# Antibody substitutions against a pyridoxamine 5'-phosphate oxidase family protein

The target was a pyridoxamine 5'-phosphate oxidase family protein from Phycisphaerales, possibly a single domain of it.

Target sequence: MNLKDYFSQAQGLGVLATSDANGHVDVALYATPHIVDENTIGLIMRPRRSLDNIQKNPQAAYLFIEKTEGYKGVRLYLEKSGQENDPEKIHQLRRSHHGGDEERATLVYFSVTEVRPLVGDKTT

Starting antibody Fv, numbered sequentially along each chain: VH: QVQLQESGPGLVKPSETLSLTCTVSGFSISKGQWSWIRQPPGKGLEWIGYIYSTGISNFHSPLKSRVTISVDTSKNQFSLKLSSVTAADTAVYYCAKRSRKRTADGVVYIGFEYWGQGTLVTVSS VL: DIQMTQSPSSLSASVGDRVTITCRASENINNELAWYQQKQGKAPKLLLYAASNLADGVPSRFSGSGSGTDYTLTISSLQPEDFATYFCQHSFVVKYTFGQGTKLEIK

The two are predicted to dock like this:
């Protein structure tokens, strides 16, 4: 699958799953990822539980549900590969006008370790 | 303890495909990120690419069109194929494993902690 | 791609000397930098990770410092077994890049 082509055209709802070092899980809504290369993505993360979790445990999963009939979408399994805190670089990547946001955001980069369909994975 | 060992032909003809296998012991290849790295004689190190056991890979951009990395979890092995080789592809080829370490402040990547011994591949007619 | 430039390309020093090798990244790599030692005919050996942390079993005479784009490897008191080539390597974001290497010769 070519992730850049997929997410450039896809509309839908994204959920990021993370956990702390002890396996306590969390989920949160996230926009579609920025595609850095074929198998590397970026997510803009605010200082919430998901960001705290990823600092302690680099593994994550991103579930994307397409705005279509039939439960279409993808699951991306992720491993943190780096992060960027420079507000100017992060501002250039934001898709919506974001007035009045006083919270610092972090652009977290992830290596994609596995891609699965949203539903219908019968083995593995 | 984790050990890696490269195997494959030491001589490859120009325009043919270089093929190497890394055998991993002491650790399951189904976990972690696995890389190929090369070093032309008397020169520096060049990362070729990595693979996860799922088949997901990433490659050094100038080599991407010629490189395939694959994994065989049943044999605990991963392999390199480099097509259309020239004399510039003569190098010592290493397999390596990236590691990470849990610290009080979180998880830190510690780079390529485990390396194979390296195998020289010469491209010559 | 992030480029890594090491300086100097080679140097000679005596046992007991303090030696400094620098590595510059073409952009901020947020301390995601490792240092390796390679003796002739051998695979590289990890010395430091995350810019300043010693790998297991590495003598304390090795240290690392720096931030952003500029990083330094220091050997506080050079020993005969430190004759080798040294490489820096970043792992920031995507794809790994090594510096070109620094050859350290012992007088």
């Amino acid at each position: 699958m070519n992730l850049k082509d997929y997410f450039s055209q896809a509309q839908g709802l994204g959920v990021l799953a993370t956990s702390d070092a002890n396996g306590h899980v969390d989920v949160a809504l996230y926009a579609t990822p920025h595609i850095v290369d074929e198998n590397t993505i970026g997510l803009i993360m605010r200082p919430r539980r998901s960001l705290d979790n990823i600092q302690k445990n680099p593994q994550a999963a991103y579930l994307f549900i397409e705005k279509t009939e039939g439960y279409k979408g993808v699951r991306l399994y992720l491993e943190k590969s780096g992060q960027e805190n420079d507000p100017e670089k992060i501002h250039q990547l934001r898709r919506s006008h974001h007035g009045g946001d006083e919270e610092r955001a972090t652009l977290v980069y992830f290596s994609v370790t596995e891609v699965r369909p949203l539903v219908g994975d019968k083995t593995t | 303890q984790v050990q890696l060992q490269e195997s494959g032909p030491g001589l490859v003809k120009p325009s043919e495909t270089l093929s190497l296998t890394c055998t991993v012991s002491g650790f399951s290849i189904s976990k972690g990120q696995w890389s190929w790295i090369r070093q032309p004689p008397g020169k520096g190190l060049e990362w070729i690419g990595y693979i996860y056991s799922t088949g997901i890979s990433n490659f050094h951009s100038p080599l991407k069109s010629r490189v395939t990395i694959s994994v065989d979890t049943s044999k605990n092995q991963f392999s390199l194929k480099l097509s259309s080789v020239t004399a510039a592809d003569t190098a010592v080829y290493y397999c390596a494993k990236r590691s990470r370490k849990r610290t009080a402040d979180g998880v830190v990547y510690i780079g390529f902690e485990y390396w194979g011994q390296g195998t020289l591949v010469t491209v010559s007619s | 791609d992030i480029q890594m430039t090491q300086s100097p390309s080679s140097l000679s020093a005596s046992v007991g000397d303090r030696v400094t090798i620098t590595c510059r990244a073409s952009e901020n790599i947020n301390n995601e930098l490792a240092w390796y030692q390679q003796k002739q005919g051998k695979a590289p050996k990890l010395l430091l990770y995350a810019a300043s942390n010693l790998a297991d079993g590495v003598p304390s005479r090795f240290s690392g410092s720096g931030s952003g784009t500029d990083y330094t490897l220091t050997i506080s008191s050079l020993q005969p077994e430190d004759f080798a080539t040294y490489f820096c390597q970043h792992s920031f974001v995507v794809k790994y890049t090594f510096g070109q290497g620094t050859k350290l010769e012992i007088k």

All structures and outcomes described here were computational predictions, not laboratory measurements.

## CDR-L3 and the heavy-chain loops

The first trial made light Val93Leu in CDR-L3, where valine rested against target Tyr109. The variant was predicted to bind better and became the incumbent. Leucine kept that contact and added a backbone-to-backbone hydrogen bond with target Ser81, while several heavy-chain contacts rearranged. The longer side chain may have seated the loop more favorably against the target's strands.

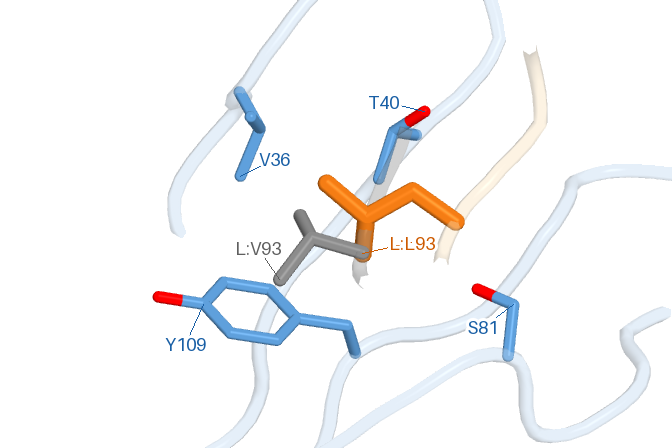
Light Val93Leu is shown near target Val36, Thr40, Ser81 and Tyr109, with the old side chain gray, the new one orange and target residues blue. Here and below, any dashes link polar atoms that lie close in one sampled model; the text counts only contacts that most of the models share.

Heavy Tyr50Trp altered a CDR-H2 residue that only grazed target Ser111 in the incumbent. Its predicted binding fell far short of the incumbent's. No reliable pose emerged, so crowding by the larger ring was only a possible explanation.

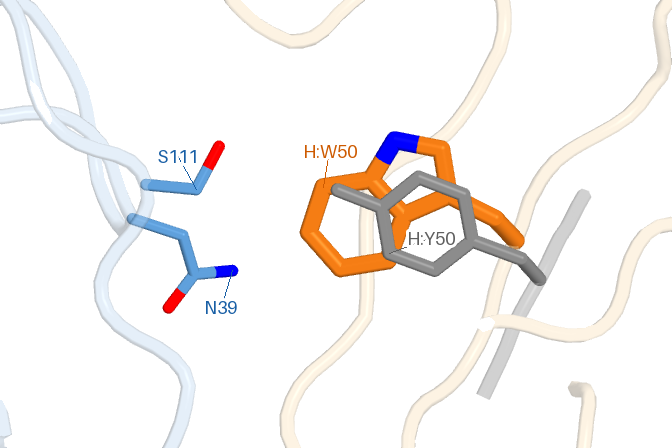
Heavy Tyr50Trp is shown with target Asn39 and Ser111.

Heavy Arg102Leu replaced a CDR-H3 arginine that hydrogen-bonded to the backbone of target Ala21. The substitution hurt predicted binding. Leucine scarcely reached Ala21, and its lack of a side-chain hydrogen-bond donor probably accounted for the loss.

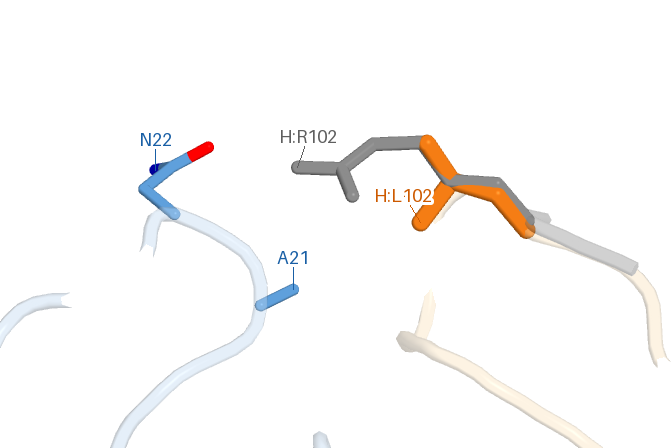
Heavy Arg102Leu is shown with target Ala21 and Asn22.

Light Leu93Gln revisited the leucine that lay against target Tyr109 and bonded through its backbone to target Ser81. This variant was predicted to bind far worse. It could not be placed with confidence, but a polar amide plausibly made a poorer partner for the aromatic ring than valine or leucine.

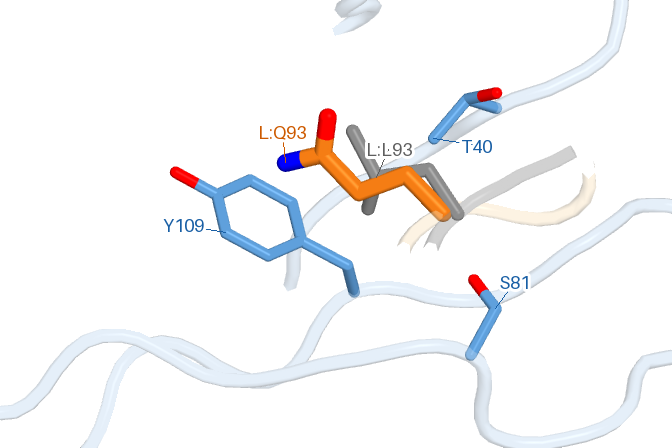
Light Leu93Gln is overlaid on the earlier design's pose, with target Thr40, Ser81 and Tyr109.

## CDR-L1 and CDR-H3

Light Asn30Asp changed a CDR-L1 residue that brushed target Gln83. In predicted binding it outperformed the incumbent, and it was carried forward alongside light Leu93. Aspartate added a negative charge but made the same marginal contact, so the contacts did not explain the gain.

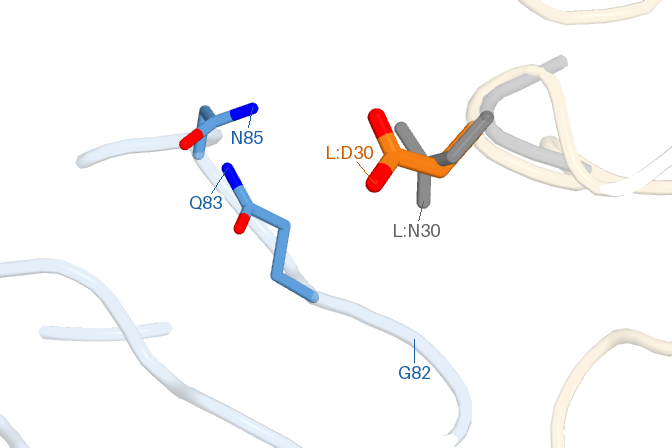
Light Asn30Asp is shown with target Gly82, Gln83 and Asn85.

Heavy Tyr109Phe removed the hydroxyl from a CDR-H3 tyrosine that leaned on target Pro58 and Glu79 and hydrogen-bonded to the latter. The substitution left predicted binding essentially unchanged and was not retained. Phenylalanine lost the bond but preserved both packing contacts, suggesting that the ring mattered more than the hydroxyl.

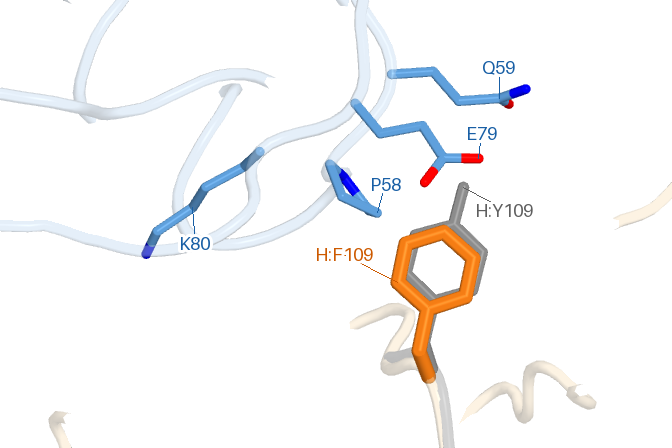
Heavy Tyr109Phe is shown with target Pro58, Gln59, Glu79 and Lys80.

Heavy Arg100Leu replaced a CDR-H3 arginine that hydrogen-bonded to target Gln59. The variant was expected to bind about as well as the incumbent, which stayed in place. Leucine made no consistent target contact, so the arginine's bond appeared to contribute little.

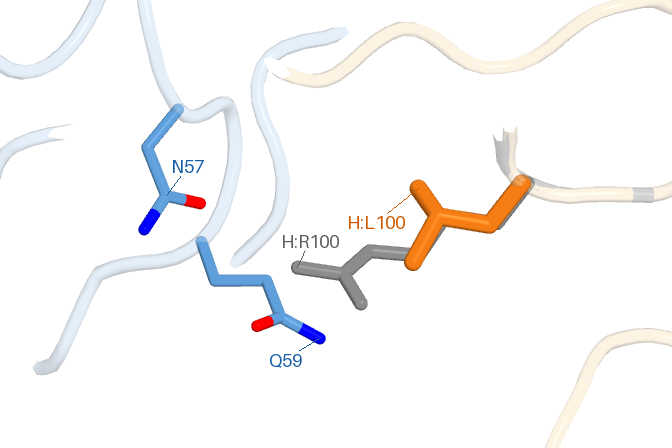
Heavy Arg100Leu is shown with target Asn57 and Gln59.

Heavy Tyr109Asp returned to the tyrosine lying against target Pro58 and bonded to target Glu79. Its computed binding trailed the incumbent's by a wide margin, and its pose was uncertain. Unlike phenylalanine, aspartate gave up the ring and would have brought a negative charge near Glu79. Either change could have been responsible.

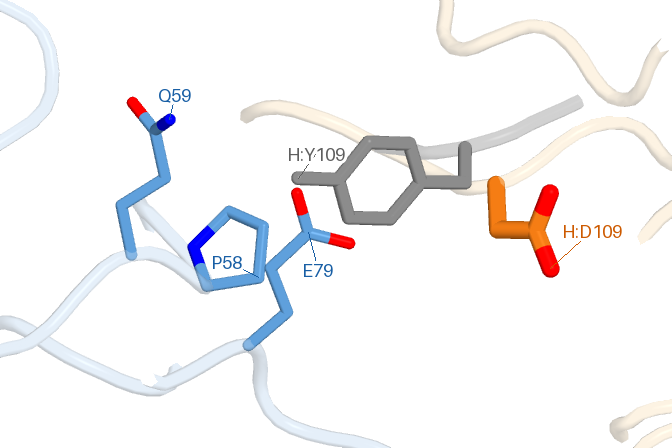
Heavy Tyr109Asp is shown with target Pro58, Gln59 and Glu79.

## CDR-H2 and CDR-L3

Heavy Ile56Phe enlarged a CDR-H2 side chain that sat against target Thr113. The substitution severely weakened predicted binding. No dependable pose was obtained, though the rigid ring may have fitted poorly where a smaller, branched side chain had sufficed.

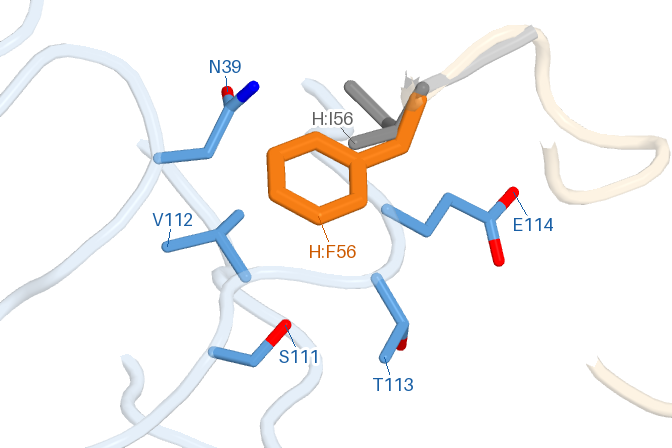
Heavy Ile56Phe is overlaid on the earlier design's pose, with target Asn39, Ser111, Val112, Thr113 and Glu114.

Heavy Ser57Pro changed the next residue, whose backbone hydrogen-bonded to target Asn39. This variant was modelled as binding far worse. The backbone bond survived, but neighboring heavy Asn58 lost both its hydrogen bond and its packing with Asn39. Proline's constrained backbone may have distorted this stretch of CDR-H2.

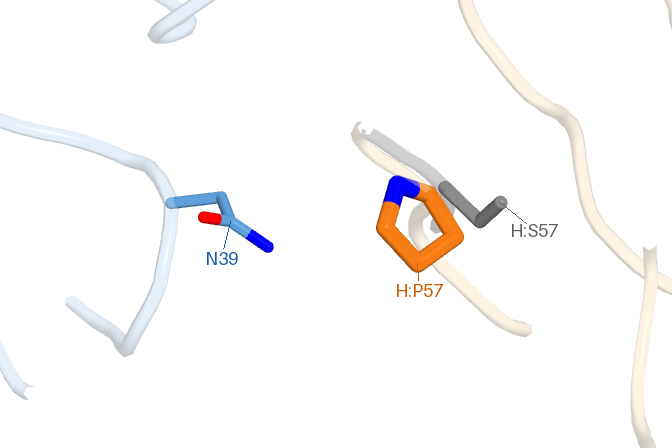
Heavy Ser57Pro is shown with target Asn39.

Light Leu93Trp put an indole in place of the leucine that contacted target Tyr109 and Ser81. In predicted binding it greatly underperformed the incumbent, and no trustworthy pose was found. Taken with valine, leucine and glutamine, the result suggested a site suited to a nonpolar side chain of moderate size.

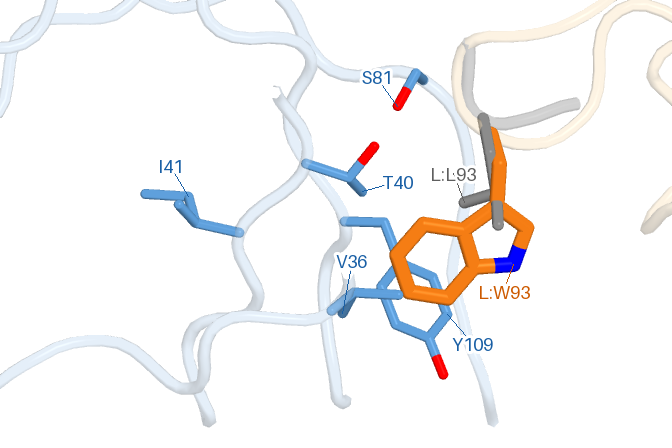
Light Leu93Trp is overlaid on the earlier design's pose, with target Val36, Thr40, Ile41, Ser81 and Tyr109.

## Around target Asn39 and the Glu79 strand

Light Glu32Phe replaced a CDR-L1 glutamate that made only glancing contact with target Ser81 and Gly82. The substitution helped predicted binding and joined light Asp30 and Leu93 in the incumbent. Phenylalanine settled against both target residues, although heavy Asn58 lost its packing with target Asn39. The small serine and glycine probably left a flat patch that a ring could cover better than a carboxylate.

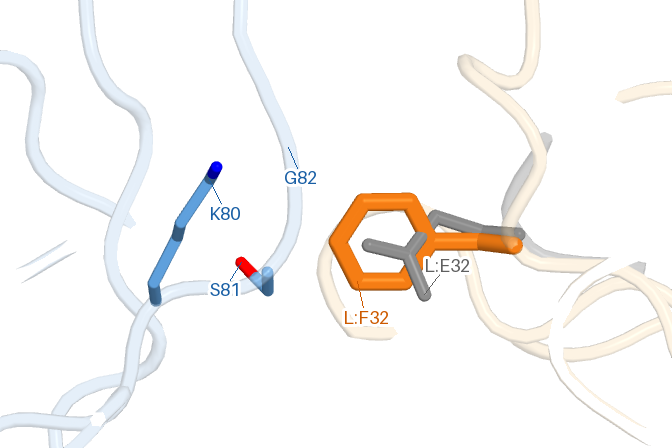
Light Glu32Phe is shown with target Lys80, Ser81 and Gly82.

Heavy Asn58Val altered the CDR-H2 asparagine that hydrogen-bonded to target Asn39. The variant was predicted to bind worse. The new valine and light Val94 both touched Asn39, but the hydrogen bond was gone, and heavy Ile56 lost contact with target Asn39, Val112 and Glu114. Nonpolar contact apparently did not compensate for these losses.

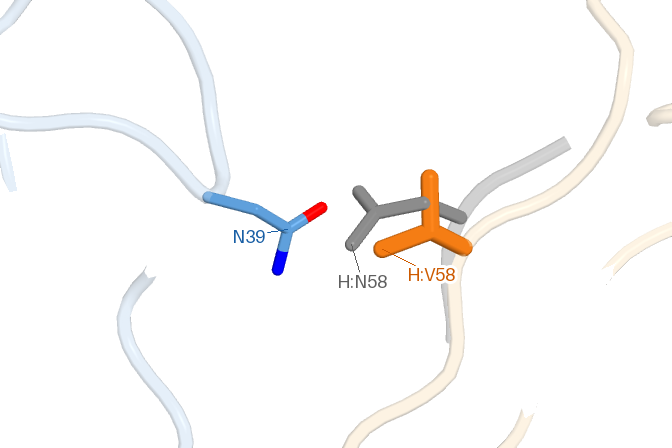
Heavy Asn58Val is shown with target Asn39.

Heavy Arg98His replaced the CDR-H3 arginine that formed a salt bridge with target Glu79. Its predicted binding fell well below the incumbent's. Histidine, shorter and mostly uncharged, held no stable target contact. Heavy Tyr52 also lost its hold on Glu79, and heavy Ile56 left target Val112. Heavy Arg100 formed a salt bridge to Glu79 instead, but this seemed an inadequate replacement.

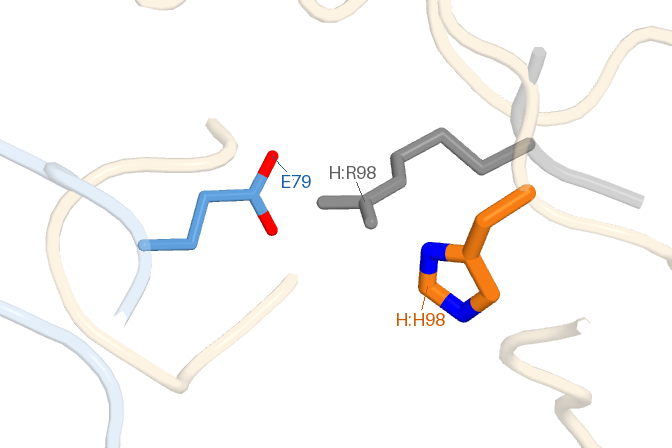
Heavy Arg98His is shown with target Glu79.

Heavy Tyr52Thr shortened a CDR-H2 residue that hydrogen-bonded to target Glu79 and Ser111 and lay against Glu79 and Thr113. The substitution reduced predicted binding. Threonine touched Thr113 and bonded to its backbone, but reached neither Glu79 nor Ser111. Heavy Tyr109 also lost its bond to Glu79, and heavy Ile56 slipped off target Val112 and Glu114. Tyrosine's reach probably helped hold these neighboring contacts together.

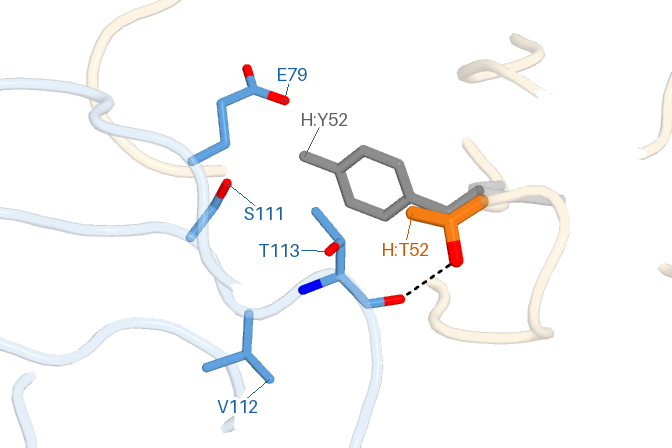
Heavy Tyr52Thr is shown with target Glu79, Ser111, Val112 and Thr113.

## The assembled interface

The best design carried light Asn30Asp/Glu32Phe/Val93Leu and an unchanged heavy chain. It had a confidently modelled interface and was predicted to bind far better than the starting antibody.

Final sequence: VH: QVQLQESGPGLVKPSETLSLTCTVSGFSISKGQWSWIRQPPGKGLEWIGYIYSTGISNFHSPLKSRVTISVDTSKNQFSLKLSSVTAADTAVYYCAKRSRKRTADGVVYIGFEYWGQGTLVTVSS VL: DIQMTQSPSSLSASVGDRVTITCRASENIDNFLAWYQQKQGKAPKLLLYAASNLADGVPSRFSGSGSGTDYTLTISSLQPEDFATYFCQHSFLVKYTFGQGTKLEIK

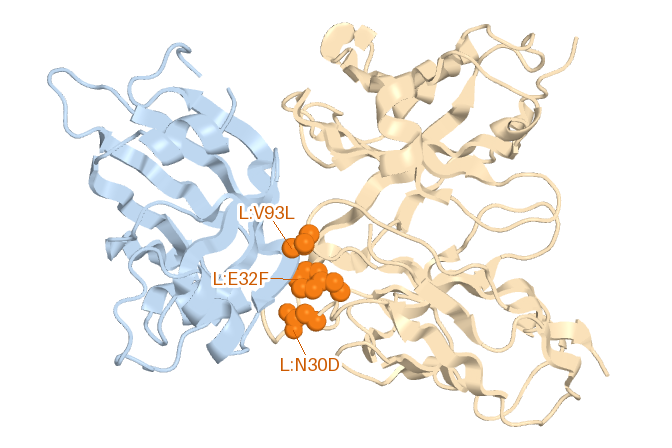
The whole final complex is shown with the target pale blue, the binder pale orange and the side chains that differ from the start as orange spheres.

The predictions favored surrounding target Glu79 with a long cation at heavy 98, a tyrosine at heavy 52 and an aromatic ring at heavy 109. The heavy Tyr109 hydroxyl and heavy Arg100 each appeared dispensable. Around target Asn39 and Thr113, they favored compact, nonpolar heavy Ile56, heavy Ser57 over proline, and hydrogen-bonding heavy Asn58. Heavy Arg102 supplied a useful donor to the target Ala21 backbone.

On the light chain, the predictions favored a medium-sized aliphatic residue at 93 against target Tyr109, an aromatic face at 32 over target Ser81 and Gly82, and, for unclear reasons, aspartate at 30. They argued most strongly against larger rings at heavy 50, heavy 56 and light 93, a polar amide at light 93, proline at heavy 57, an acid at heavy 109, and loss of the heavy Arg98 salt bridge.